# Changing a minibinder against a mycobacterial protein kinase, step by step

The target is a Mycobacterium serine/threonine protein kinase, possibly just one domain of it: MVAVAACGGAAVLSSTANSAAAPSGKLMEMLPPGFSSANCVEKQASGPAVERVTCDQNSDTSGPSYALFLLYANSSDLASEFKTGPAAGGYKVSSTCPGGKGSPADWSEGSSQTAGQVECAVSSEGYPTVIWSDTSKLRVGVLEGKGQTIDSLFKWWSEKA

The starting design is an 85-residue minibinder: QEALERSKREFLEAIREEAREVGGPGDEELLEELESKLEEADEEELEKAMREFAAWLFWSGGRSAERQRGFIRRLLEEIEEAARQ

Predicted starting complex, target first:
């Protein structure tokens, strides 16, 4: 990165211009309603994730109280991380979602083609949680609803995300 | 053995450092209990705990002492459950 570019050596620790087409903001530009740079922060990504964004309370006070978004480079990494990451991160994934739906279950956006999977879970603090993948965006999202029911959070997800 | 004990100390220090970042002294009793349980851990158990900590920080943690206490309690429950197996 900086040192490898050897671009003047001495500038490696300075506020030299980032080469930084890198900081992205692809992920920040694809967030659901009520999440933006006003309540979300880009974080350092690691492992297979190429971008990571965390968000505080949605601008709708009845919406999610926390969100995490992860961007991946390809659908294989996306699928693998959706399958194993939440449990490793301390979420307890439920076998069902509201309305008698399974968890995880396929979801689609106005077409018959599957857009990804969605699952319901509980955070380590006991908060309702919805986690989903979106294959065309190469994105995983996590929503927590402190003080909500899973019914309310899943409805928000289905209507807004 | 020496490498294992070093890894235990590094793991506990990483957890203590996160506790300092989220609100100063966390729940010291809980941290001491974790330290005690880790003294008995083998390399496989420690590696599992370290992976769980890293994943927890990445996916859900690092924002409050409350969240850290929740993680540590879950880790202790897992260690105790494994010991009964």
């Amino acid at each position: 990165m900086v040192a490898v570019a050897a671009c003047g050596g001495a500038a490696v620790l300075s506020s030299t211009a980032n080469s930084a087409a890198a900081p992205s903001g692809k992920l920040m530009e694809m967030l659901p309603p009520g999440f933006s740079s006003a309540n979300c922060v880009e974080k350092q990504a690691s492992g297979p994730a190429v971008e990571r964004v965390t968000c505080d309370q949605n601008s709708d006070t009845s919406g999610p109280s926390y969100a995490l978004f992860l961007l991946y480079a390809n659908s294989s990494d996306l699928a693998s991380e959706f399958k194993t990451g939440p449990a490793a991160g301390g979420y307890k994934v439920s076998s069902t979602c509201p309305g008698g739906k399974g968890s995880p279950a396929d979801w689609s956006e106005g077409s018959s083609q599957t857009a990804g999977q969605v699952e319901c879970a509980v955070s380590s603090e006991g908060y309702p949680t919805v986690i989903w993948s979106d294959t065309s965006k190469l994105r995983v999202g996590v929503l927590e609803g402190k003080g909500q029911t899973i019914d309310s959070l899943f409805k928000w997800w289905s209507e807004k995300a | 053995q020496e490498a294992l004990e070093r890894s235990k100390r590094e793991f506990l220090e990483a957890i203590r450092e996160e506790a300092r970042e989220v609100g100063g002294p966390g729940d010291e009793e809980l941290l001491e209990e974790l330290e005690s349980k880790l003294e008995e851990a083998d390399e496989e158990e420690l590696e599992k705990a370290m992976r769980e900590f890293a994943a927890w920080l990445f996916w859900s943690g690092g924002r409050s002492a409350e969240r850290q206490r929740g993680f540590i309690r879950r880790l202790l429950e897992e260690i105790e459950e494994a010991a009964r197996q």

The site on the target combines strands (R52, Y66, L68, L70, V140, V142, E144), a helical stretch (E81, G85 to G89) and loops (A45 to A49, G90, Y91, S124, E125). The binder meets it with the end of helix 3, the following loop and helix 4. Every structure and outcome here is computed, and none is measured in a lab. Each step changes the best design so far, called the reference, and is compared with it.

1. Does E21R enhance binding to the target? No, predicted binding is essentially unaltered. Position 21 sits in the binder's helix 1 and makes no lasting contact with the target as either glutamate or arginine, so the reversed charge has no evident partner. The starting design remains the reference.

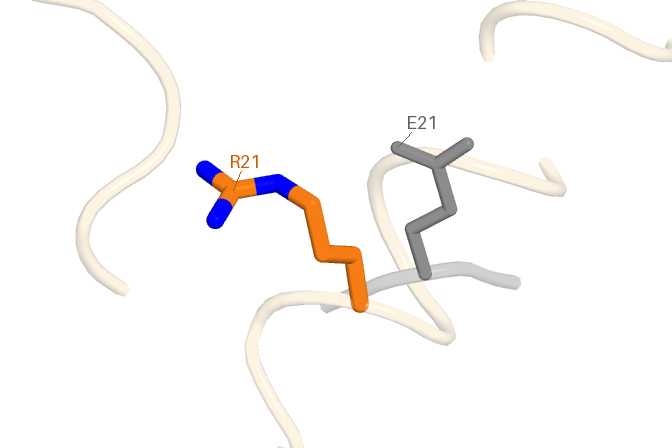
E21R, with no target residue near enough to draw; close-ups show the old side chain in gray, the new one in orange and target residues in blue. Only one of the repeated predictions is pictured each time, with dashes for its possible hydrogen bonds; some don't hold up in repeat predictions, and the text doesn't count them.

2. Would W56F with F58Q strengthen the binder's grip? Yes, the predicted grip is far stronger. Both positions are in helix 3. F58 lies against the target's A45, S46, R52 and L70. Q58 keeps the L70 contact and the backbone hydrogen bond to R52, and adds hydrogen bonds to the backbone of S46 and G47. A loop's exposed backbone plausibly suits an amide better than a ring. Position 56 only grazes the target before and after. The pose shifts, and the binder's W59 gains a hydrogen bond to the target's E81. Neither change can take the credit alone, and both go into the new reference.

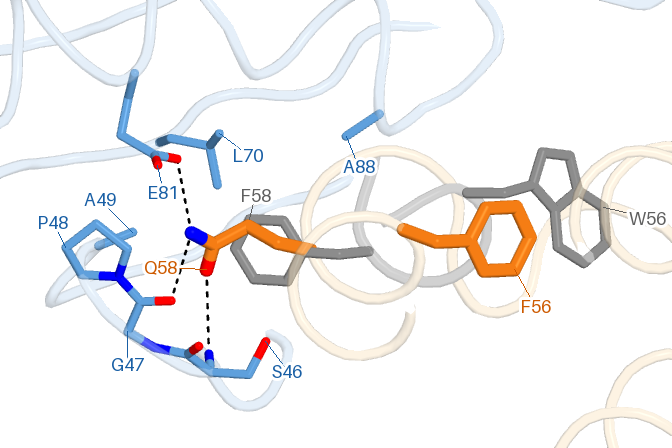
W56F and F58Q, with target residues including S46, G47, L70, E81 and A88.

3. How do L57F and Q58F change binding? They severely erode it in the prediction, which no longer settles on a reliable pose. In the reference, these helix 3 residues both hydrogen bond to the target's R52 through the backbone. Phenylalanine at 58 cannot make glutamine's side-chain bonds, but the starting design docks with it, so the bulkier residue at 57 may share the blame. Neither change is kept.

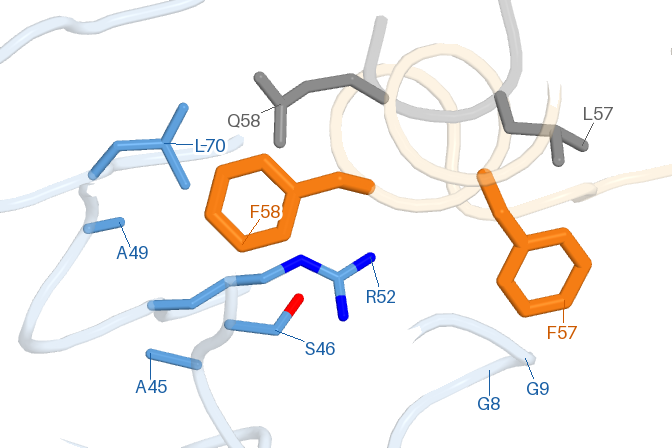
L57F and Q58F, with the target's A45, S46, A49, R52 and L70.

4. Is F56W with G61P favourable? No, the pair is predicted to be strongly unfavourable. W56 reaches the target's G89, and P61, in the binder's loop, rests on A67, L68 and E144. But the pose moves, G61's backbone hydrogen bond to R52 goes, and the binder's S60 lets go of G89. Proline may force the loop out of shape, although the returning tryptophan could also contribute. The reference stands.

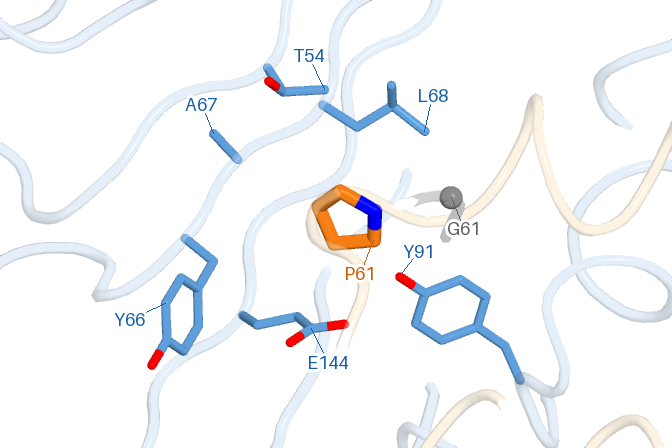
G61P, with the old binder laid onto the new pose, near the target's Y66, A67, L68 and E144.

5. What should we expect from R67E with R74E? Expect much weaker binding. In helix 4, R67 forms salt bridges with the target's E125 and E144 and a hydrogen bond with Y91, while R74 bonds to the backbone of A88. E67 finds S124 but puts a negative charge beside E125, and E74 makes no lasting contact. The pose shifts. Trading attraction for repulsion is a likely cause, and both arginines stay.

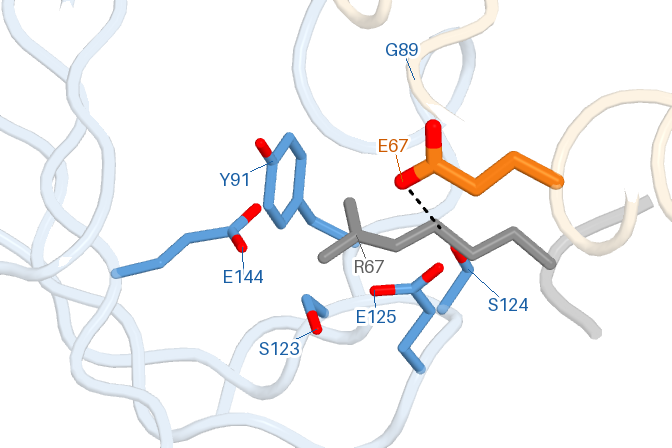
R67E, with the target's Y91, S124, E125 and E144.

6. What is the verdict on R67K? Detrimental, by the prediction. Lysine keeps the salt bridge to the target's E125 and adds a hydrogen bond to S124, but loses Y91 and E144. This single change suggests that positive charge is not enough: arginine's longer reach and broad guanidinium group seem necessary to engage these partners together. R67 stays.

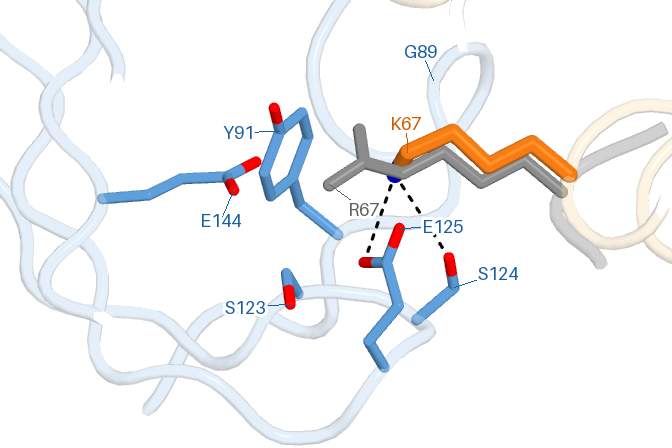
R67K, with the target's Y91, S123, S124, E125 and E144.

7. Is binding enhanced by A55K with R67Q? No, predicted binding is greatly diminished. In helix 3, A55 only brushes the target's A88, whereas K55 forms a salt bridge with E81 and a hydrogen bond with T84. Neutral Q67, however, gives up arginine's salt bridges and its bond to Y91, and the binder's S60 and G61 lose hydrogen bonds too. Any benefit from K55 appears to be outweighed, and both changes are dropped.

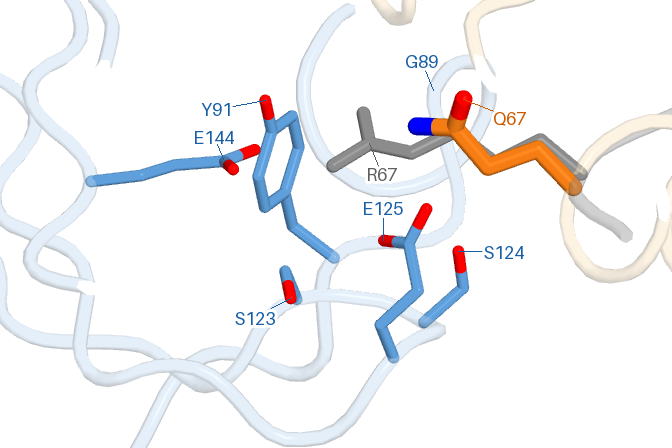
R67Q, with the target's G89, Y91, S124, E125 and E144.

8. Would G70D tighten the grip on the target? Yes, it strengthens predicted binding. G70, in helix 4, has no steady contact, while aspartate reaches the target's S124, resting against it and forming a hydrogen bond. Elsewhere, the binder's Q58 gains a hydrogen bond to S46 and its S64 gains one to E125, though G61 loses its bond to R52. Replacing a flexible glycine may also steady the helix. The variant with D70 becomes the reference.

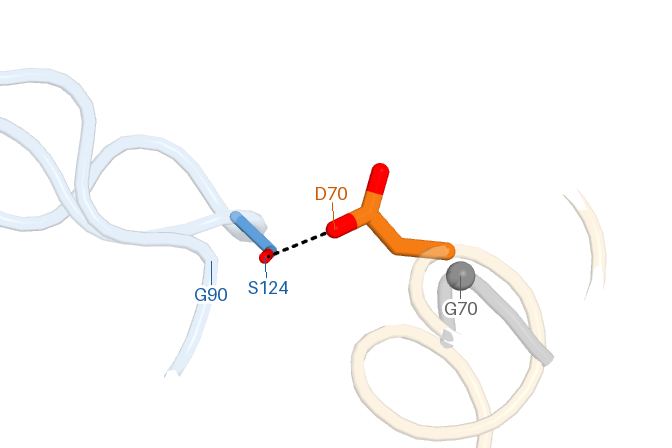
G70D, with the target's G90 and S124.

9. What do W59Q and R67W do to binding? They sharply erode predicted binding, and no dependable pose emerges. W59, in helix 3, fills a largely nonpolar patch lined by the target's L70, G85, P86, V140 and V142, and hydrogen bonds to E81. Glutamine is too small and polar to fill it in the same way, and tryptophan at 67 cannot form salt bridges. Either loss could be decisive, and neither change is kept.

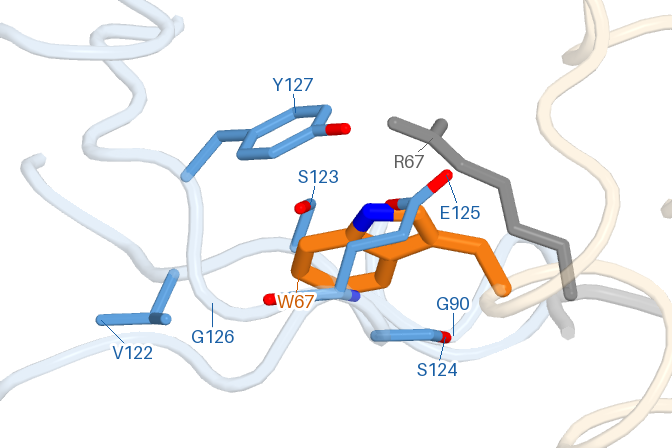
R67W, with the variant laid onto the earlier design's pose, near the target's S123, S124, E125 and Y127.

10. Is E21R with I79L a favourable change? It is predicted to be neutral, neither helpful nor harmful. Position 21 in helix 1 and position 79 in helix 4 have no steady target contact before or after. The binder's F56 and Q58 settle against the target's G89 and S46, to no clear effect. The reference is unchanged.

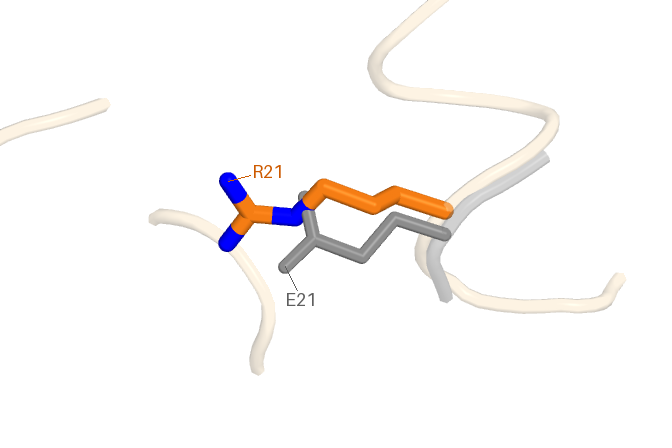
E21R, with no target residue within drawing range.

11. What would we expect from S60D? Expect weaker binding. S60, in the binder's loop, sits against the target's G89 and hydrogen bonds to its backbone. Aspartate instead forms a salt bridge with R52, bonds to Y66 and touches L68, and the pose shifts. The new contacts look attractive, but a carboxylate cannot donate a hydrogen bond as serine's hydroxyl can, and the original seating may matter more. S60 stays.

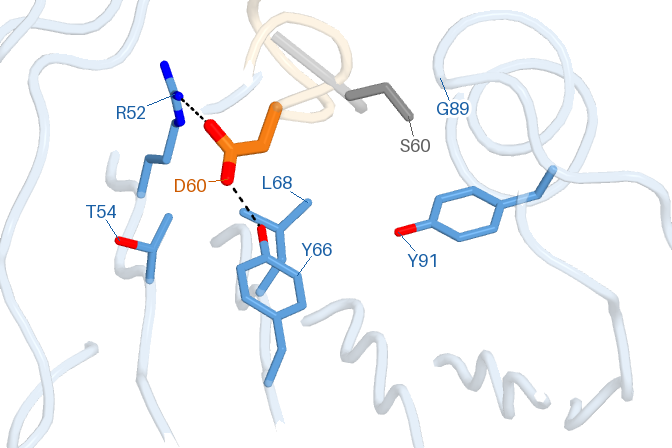
S60D, with the target's R52, Y66, L68 and G89.

12. And the verdict on A3E with E66K? Neutral, as modelled. Position 3 in helix 1 is away from the interface. In helix 4, E66 lies against the target's E125, and K66 lies against both S124 and E125 without forming a salt bridge. The binder's D70 loses its hold on S124 at no evident net cost, so that bond may be only part of the gain in step 8. Neither change is carried forward.

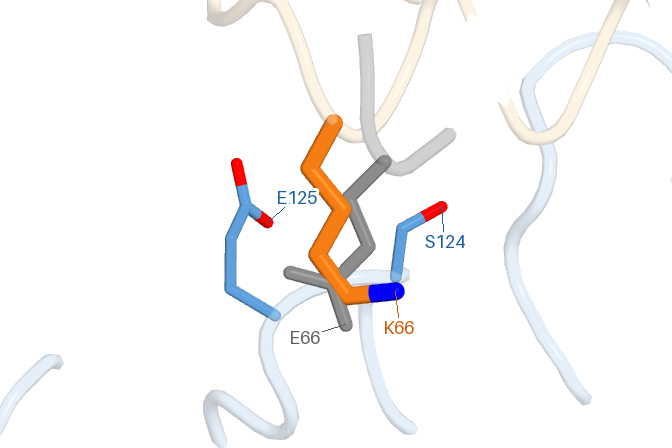
E66K, with the target's S124 and E125.

13. Does A55S with R67L enhance binding? No, computed binding falls a long way. S55, like alanine, only skims the target's helix. L67 offers a nonpolar side chain to an acidic patch and loses the bonds to Y91, E125 and E144. The pose shifts, and the binder's S64 parts from E125. Losing arginine is the likelier cause, given step 6, and the reference holds.

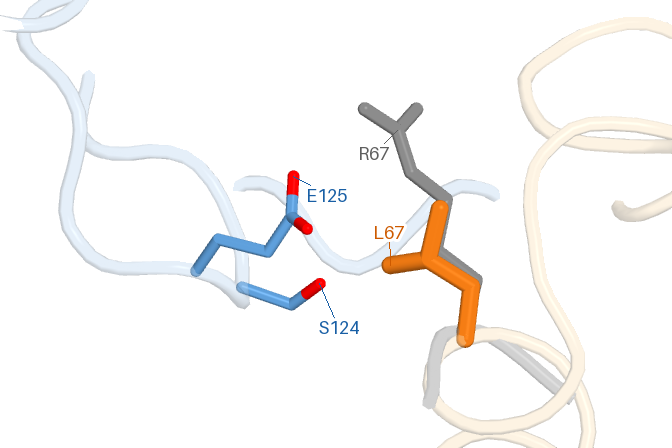
R67L, with the old binder laid onto the new pose, near the target's S124 and E125.

14. Would G61P with E66K strengthen the grip? No, the predicted grip is far weaker. G61 just grazes the target's R52, whereas P61 presses on Y66, A67, L68 and E144. K66 bonds to the backbone of S124. The pose moves, breaking the binder's links from R63 to E144, R67 to Y91 and D70 to S124. Since E66K is tolerated in step 12 and proline also features in step 4, proline is the main suspect. Both changes are discarded.

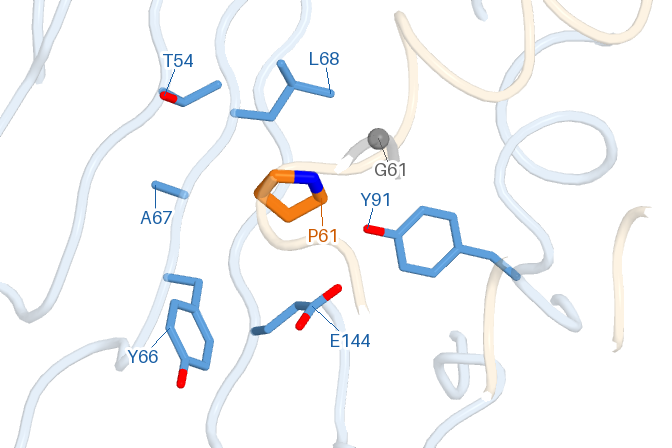
G61P, with the old binder laid onto the new pose, near the target's Y66, A67, L68 and E144.

15. How do R67H and D70N affect binding? They erode predicted binding heavily. Histidine, shorter than arginine and mostly uncharged, bonds to the target's S124 and touches E125, but makes no salt bridge and misses Y91. N70 keeps only a glancing contact with S124. The binder's R63 picks up a salt bridge to E125 in the shifted pose, apparently too little to compensate. Neither change is kept.

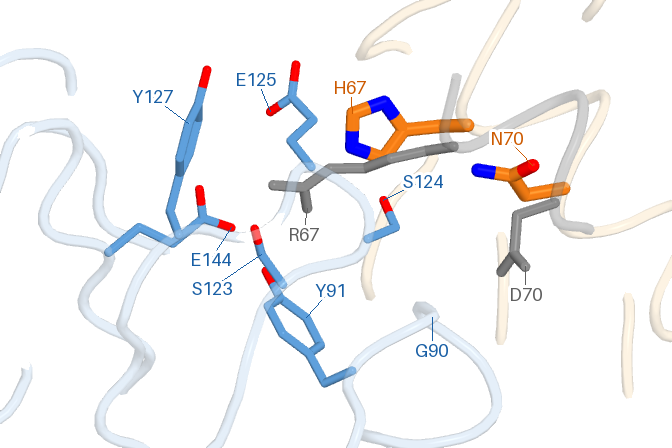
R67H and D70N, with the target's Y91, S124, E125 and E144.

The best design is the one from step 8, carrying W56F, F58Q and G70D. It has a confidently modelled interface and is predicted to bind far better than the start: QEALERSKREFLEAIREEAREVGGPGDEELLEELESKLEEADEEELEKAMREFAAFLQWSGGRSAERQRDFIRRLLEEIEEAARQ

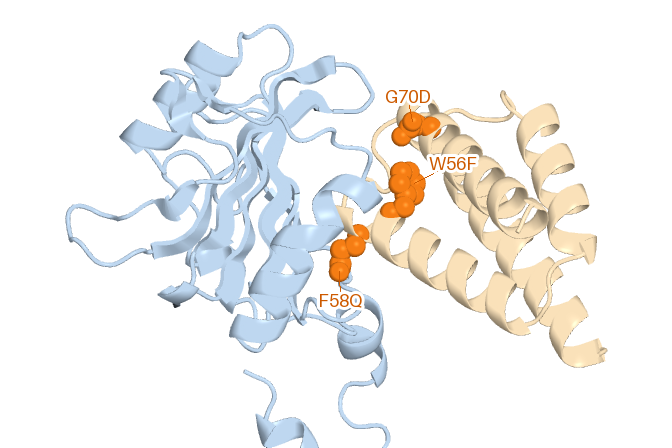
The final complex, with the target in pale blue, the binder in pale orange and side chains that differ from the start as orange spheres.

So what does this target want? On the binder's helix 3, the predictions favour a large aromatic at 59 for the patch around the target's L70, V140 and V142, though W59 is never changed alone. They also favour glutamine at 58, paired with F56, to bond with the target's S46 loop, while the backbone at 57 and 58 holds R52. In the binder's loop, they favour serine at 60 against the target's G89 and glycine at 61, with R63 and S64 meeting the target's E144 and E125.

On helix 4, the clearest preference is arginine at 67, spanning the target's Y91, E125 and E144. Every variant that replaces it fares worse, even with lysine. Aspartate is favoured over glycine at 70, beside the target's S124. The predictions argue against proline at 61, aspartate at 60, and new contacts gained at the expense of the established pose. The changes tried away from the interface make little predicted difference.